# Editing a nanobody against a HicB-like antitoxin

The target is a HicB-like antitoxin of toxin-antitoxin system domain-containing protein, from Bacteria candidate phyla.

Target sequence: MQLNLTSQIWKEGKMYVSYNPELDISTCGRTLNEAKKNLKEAIEAFLEEAEKMGTLKQILKESGFVLEKRKWQAPEFLGWERIPIAI

Starting nanobody, numbered sequentially along the chain: QVQLQESGGGLVQAGGSLRLSCAKSGRTSGTYAMGWFRQAPGKEREFVAAINGIGGRTNYADSVKGRFTILRDKGMNTAYLQMNSLEPEDTAVYYCAAGFVRRLRGPLYVFWGQGTQVTVSS

Folding the sequences together gives this model.
Amino acid sequence: MQLNLTSQIWKEGKMYVSYNPELDISTCGRTLNEAKKNLKEAIEAFLEEAEKMGTLKQILKESGFVLEKRKWQAPEFLGWERIPIAI
Amino acid sequence: QVQLQESGGGLVQAGGSLRLSCAKSGRTSGTYAMGWFRQAPGKEREFVAAINGIGGRTNYADSVKGRFTILRDKGMNTAYLQMNSLEPEDTAVYYCAAGFVRRLRGPLYVFWGQGTQVTVSS
């Protein structure tokens, strides 16, 4: 089974912060690549622990995932944009 | 799998101090929130203190503010709880916990240590 999930990455000071909006999981790293790797590993650990705790199905449903033919499908990613705002 | 091991508990007189340590091992490549909880005999486990794995923000239960300090080493694998001005009501088993950092909701603590006894005599 394979999921394609979103990684959003910022620089906050000296730290790269990574975030997965589908599961609301955040982590960080000292480099861009470290932040990406840490997020993937954190998501994997999160899903493993949720399955062990018996809470995985509830968490995925609350996050907008759909169970189709015994496979969880993430919300469909359609794109990103930066919106300029003047106040 | 993340594993947590507490140490530093013991017997101390009222007004005394102790420093608890929690070593995190196993799958540790992610950034985790770390926290301390305690359970006195016949009571529910209660929150004591936490430190966010991103940015290092700390939070404390009202009952320990000003007396307890949570710290984390630079390697992010050890958390400490410095407990000062201890009182008999601080007597409990103290548990270290680690959890996933969430941006919209508070941390989800899923990894727990075995606990270390702290006893404060009057």

All structures and outcomes here are computed rather than measured, so read every effect on binding as a prediction.

## R103P

Q: How does the starting nanobody fare with R103P in CDR3?

A: It ranks higher and becomes the current lead. The arginine lies against target W10 and Y19 and hydrogen-bonds to D24 through its backbone. Proline gives up those bonds and W10, settling against target Y19, D24 and S26. Its rigid ring may hold the loop in a shape that suits this strand.

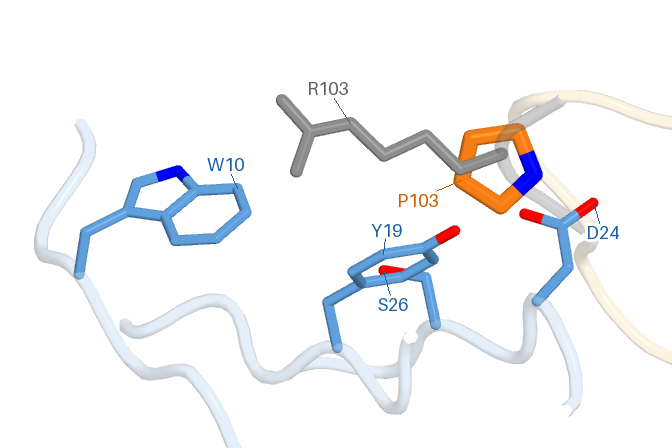
R103P near target W10, Y19, D24 and S26, with the old side chain gray, the new one orange and target residues blue. These views use one predicted model apiece and draw its polar contacts as dashes; the text goes by what most predictions agree on, which may be fewer bonds.

## N52D, G53F and P103R

Q: What happens when N52D and G53F in CDR2 accompany P103R?

A: The candidate ranks lower, so the current lead stays. Neither new CDR2 residue keeps a steady target contact. The restored arginine regains target W10 and the backbone bonds to D24, while binder R27 leaves target A45. Undoing the proline plausibly contributes, but the CDR2 edits may too.

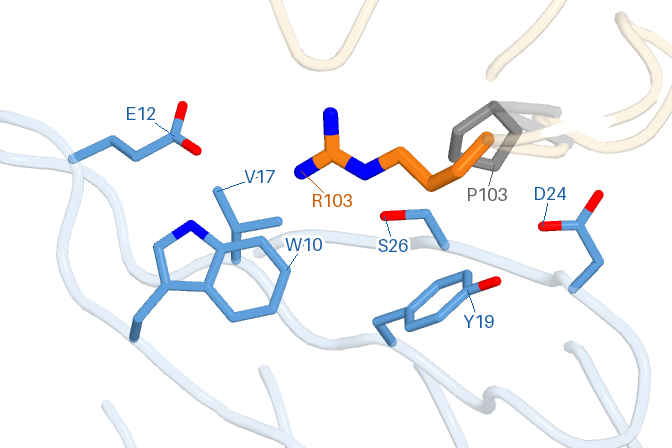
P103R beside target W10, Y19, D24 and S26.

## V110L

Q: Where does V110L in CDR3 place the design?

A: Lower than the current lead, and the edit is dropped. Valine only grazes target E49 and M53, whereas the longer leucine rests against E49. Binder F100 gains target A42, but binder I54 loses target S26 and T27. Closer contact with the helix may come at the strand's expense.

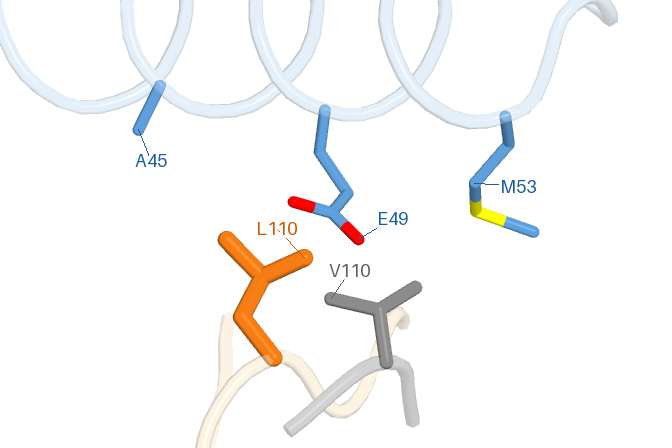
V110L with target A45, E49 and M53.

## F100I

Q: What does F100I in CDR3 do?

A: The design ranks far lower, and F100 stays. Phenylalanine covers target A45 and F46, a hydrophobic patch on the helix. With isoleucine, the complex cannot be modelled reliably. A shorter, branched side chain probably replaces the broad ring poorly.

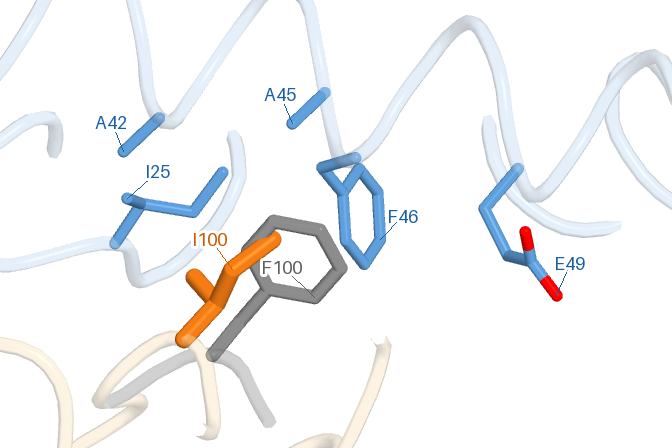
F100I among target I25, A42, A45 and F46.

## F100L

Q: How does F100L compare with the current lead?

A: It also ranks far lower and is set aside. No dependable binding arrangement emerges, so leucine's contacts are unknown. Hydrophobicity alone seems insufficient at target A45 and F46, where the ring's size and flatness may matter.

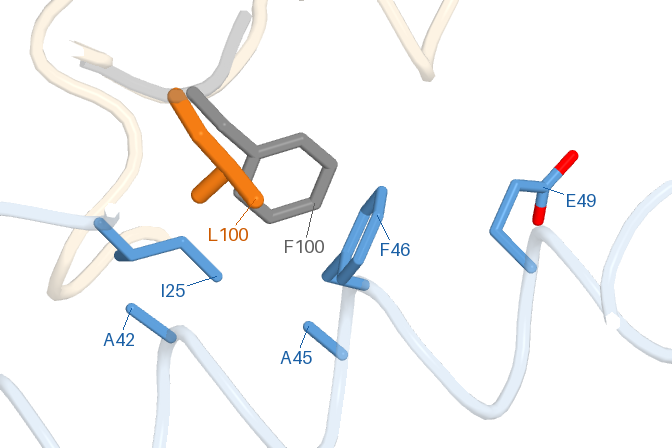
F100L facing target I25, A42, A45 and F46.

## T31L, Y32N and L104K

Q: What follows from T31L and Y32N in CDR1, combined with L104K in CDR3?

A: The candidate ranks higher, and all three edits enter the current lead. Binder position 31 loses contact with target T27 and C28, while position 32 shifts from brushing A45 to brushing S26, T27 and C28. Binder K104 keeps leucine's contact and backbone hydrogen bond with target D24, and binder F100 gains target A42. A positive charge near acidic D24 could help, but no edit can be credited individually.

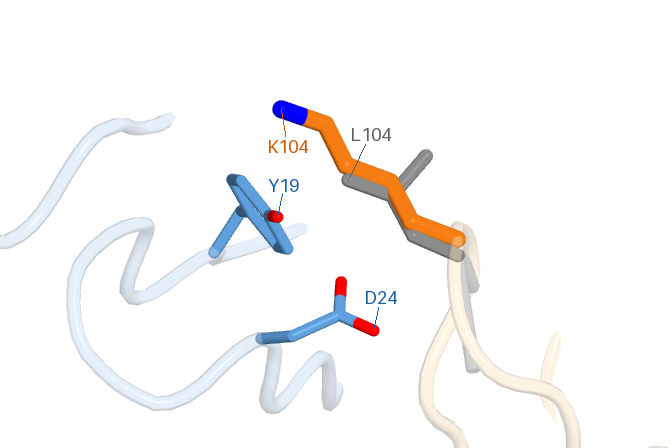
L104K next to target Y19 and D24.

## P107L

Q: How does the design respond to P107L in CDR3?

A: It ranks higher and takes over as the current lead. Neither proline nor leucine steadily touches the target here. Elsewhere, binder S29 settles against target E41, and binder R102 gains contact with target F46 and a hydrogen bond to the L23 backbone. The effect looks indirect: removing proline's constraint may let the loop seat better.

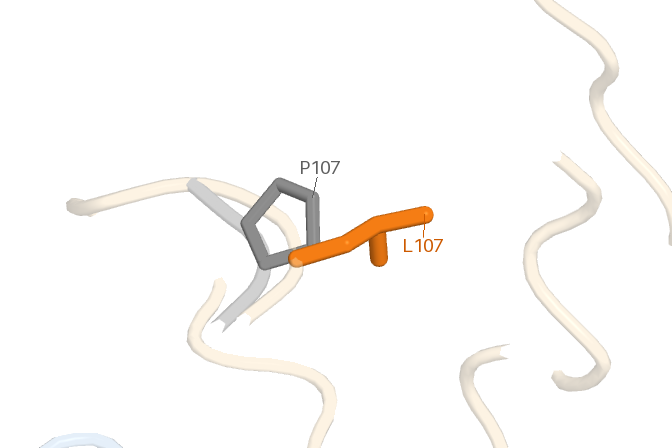
P107L, with no target residue near enough to draw.

## N32S

Q: What is the effect of N32S in CDR1?

A: The ranking is about level, and the current lead keeps N32. Asparagine skims target S26, T27 and C28, while serine hydrogen-bonds to T27. However, binder R105 loses its backbone hydrogen bond to target D24, so the changes may cancel.

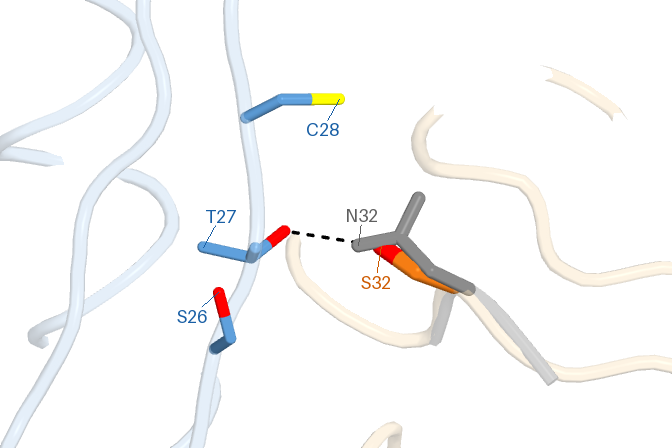
N32S alongside target S26, T27 and C28.

## G53L, F100I and L108V

Q: Where does a candidate with G53L in CDR2 and F100I and L108V in CDR3 land?

A: It ranks lower, and none of the edits is kept. Binder position 53 still has no steady contact, and V108 retains target F46. Binder I100 keeps target A42 and reaches I25, but gives up A45 and F46.

New salt bridges join binder R27 to target E41 and binder R105 to target E62, while R105's bridge to target D24 disappears. Reduced coverage of the hydrophobic patch is a plausible cost, though the edits are not separated here.

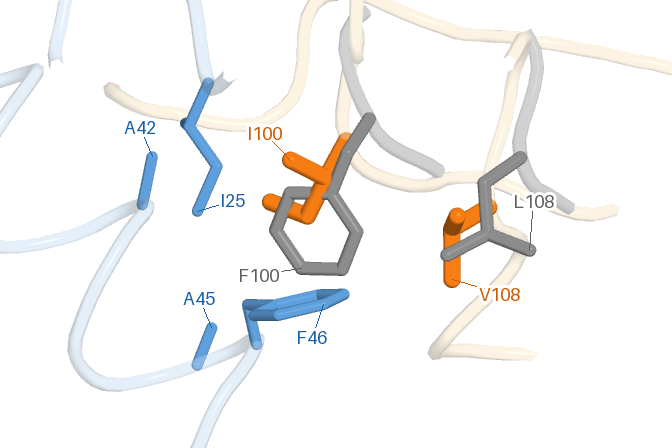
F100I and L108V with target I25, A42, A45 and F46.

## F100I on the current lead

Q: How does F100I alone fare now that T31L, Y32N, L104K and P107L are present?

A: It ranks lower, though less sharply than before, and phenylalanine stays. Isoleucine holds target A45 and F46 and trades A42 for I25. Binder S29 gains a hydrogen bond to target N38 but no longer nestles against E41. Binder R105 loses its salt bridge to target D24, and binder F111 leaves target E49. The ring may therefore help position the wider interface.

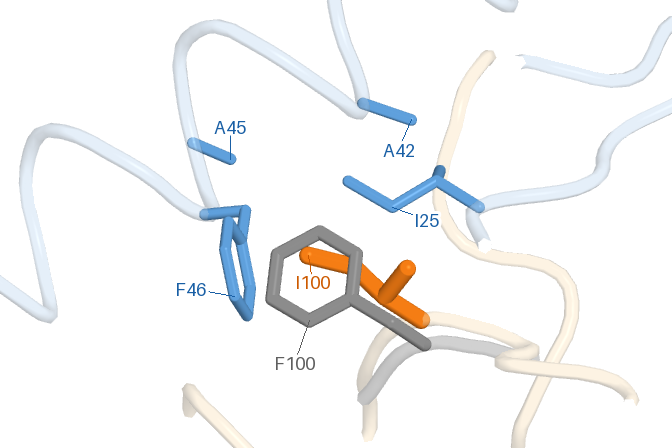
F100I near target I25, A42, A45 and F46.

## G30K

Q: What comes of G30K in CDR1?

A: A lower rank, so glycine remains. Glycine lightly touches target T27, N38 and A42. Lysine leans on N38, but neighboring binder S29 loses its hydrogen bond to target E41. The added bulk may nudge the loop out of place.

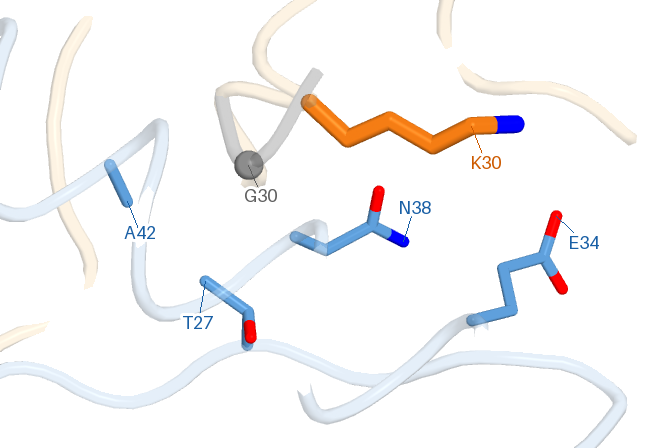
G30K amid target T27, E34, N38 and A42.

## R102Y

Q: How does R102Y in CDR3 rank?

A: Far lower, leaving the current lead unchanged. Arginine hydrogen-bonds to the backbone of target L23 and lies along D24 and F46. The tyrosine candidate cannot be placed on the target with confidence. A stiff, neutral ring probably cannot reproduce arginine's flexible reach and positive charge beside D24.

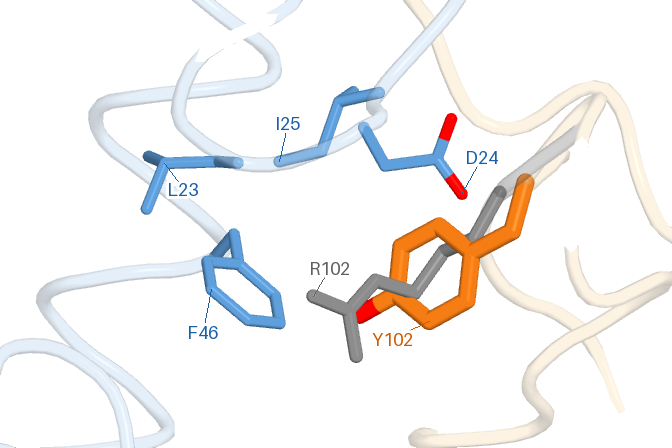
R102Y with target L23, D24, I25 and F46.

## L108G

Q: What happens with L108G in CDR3?

A: This candidate ranks far lower and is discarded. Leucine sits against target F46, while glycine makes no lasting contact. Removing the side chain likely uncovers part of the hydrophobic patch and may also loosen the loop.

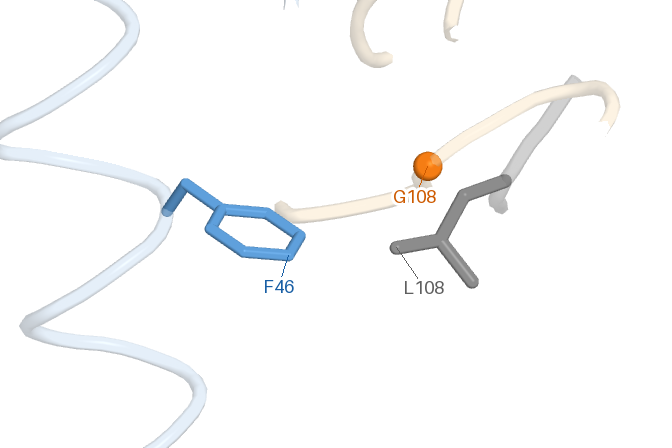
L108G beside target F46.

## F100G

Q: Where does F100G leave the design?

A: Far lower in the ranking, so F100 is retained. The ring that covers target A42, A45 and F46 is gone, and the model yields no trustworthy complex. This fits a need for a large side chain on that patch.

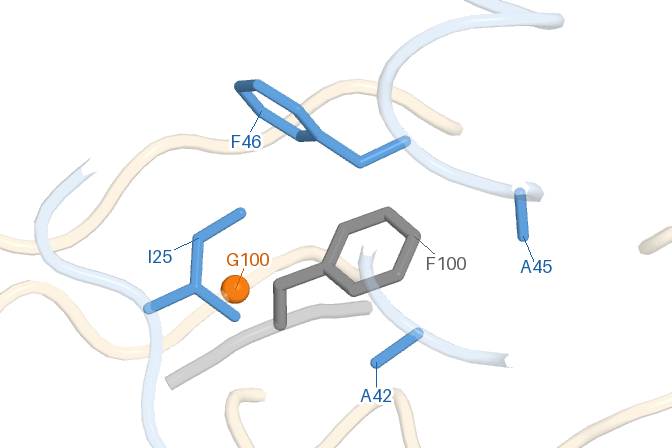
F100G opposite target I25, A42, A45 and F46.

## S29G, N32Q and I54R

Q: How do S29G and N32Q in CDR1 fare together with I54R in CDR2?

A: They rank lower and are not carried forward. Binder G29 lacks serine's hydrogen bond to target E41, while binder Q32 makes firmer contact with target T27. Binder R54 forms a salt bridge with target E12 and keeps V17, but loses isoleucine's contacts with S26, T27 and C28. The losses may outweigh the gains, though each edit's share is unknown.

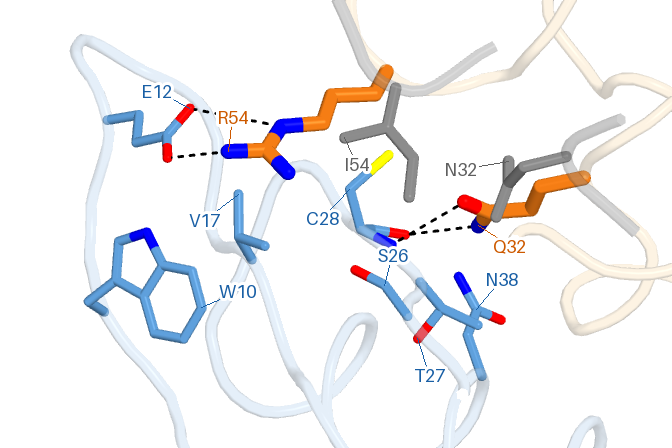
I54R and N32Q near target E12, V17, S26, T27 and C28.

## F100Y, K104S and L108Q

Q: What results from combining F100Y, K104S and L108Q in CDR3?

A: The combination ranks far lower, and the current lead stands. Tyrosine keeps target A42 and F46 but loses A45. Serine preserves the backbone bond to target D24 and adds a hydrogen bond, but lacks lysine's charge. Glutamine only grazes target F46, where leucine sits firmly. Polar groups may suit the hydrophobic patch poorly, but no single edit can be blamed.

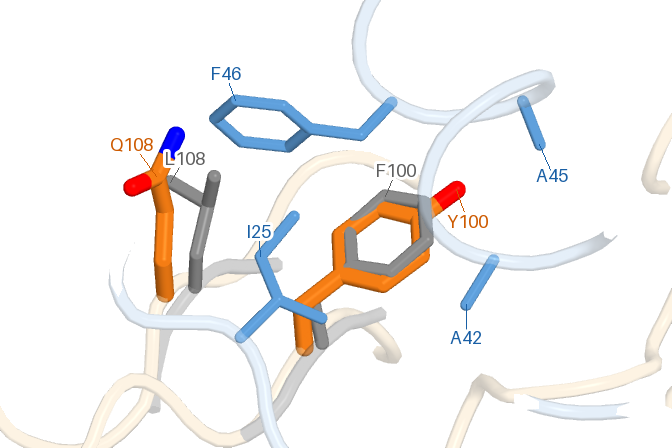
F100Y and L108Q with target I25, A42, A45 and F46.

## The resulting design

The best design overall carries T31L, Y32N, R103P, L104K and P107L. It ranks far higher than the start, and its interface is predicted with confidence.

Final sequence: QVQLQESGGGLVQAGGSLRLSCAKSGRTSGLNAMGWFRQAPGKEREFVAAINGIGGRTNYADSVKGRFTILRDKGMNTAYLQMNSLEPEDTAVYYCAAGFVRPKRGLLYVFWGQGTQVTVSS

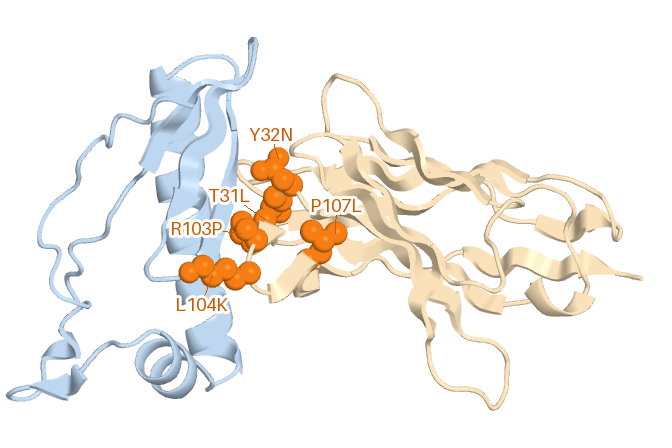
The whole final complex, with the target pale blue, the binder pale orange and side chains that differ from the start as orange spheres.

## What this target wants from a binder

The predictions favor hydrophobic cover for the helical patch at target A42, A45 and F46, supplied by phenylalanine at binder position 100 and leucine at 108. Nearby, binder F111 rests against target E49.

Along target residues 23 to 26, they favor a CDR3 that combines backbone hydrogen bonds with positive charge. Binder V101 pairs with target S26, while binder R102, K104 and R105 gather around target D24. Proline is preferred to arginine at binder position 103, but leucine to proline at 107, so rigidity seems useful only in the right place.

In the other loops, the favored design keeps a small hydrogen-bonding S29 for target E41, glycine at 30, and hydrophobic I54 across target V17, S26, T27 and C28.

The predictions argue against aliphatic residues or glycine at binder position 100, tyrosine at 102, glycine at 108, and extra bulk at 30 or 110. They also caution against counting a new hydrogen bond or salt bridge as a gain when existing contacts are lost with it.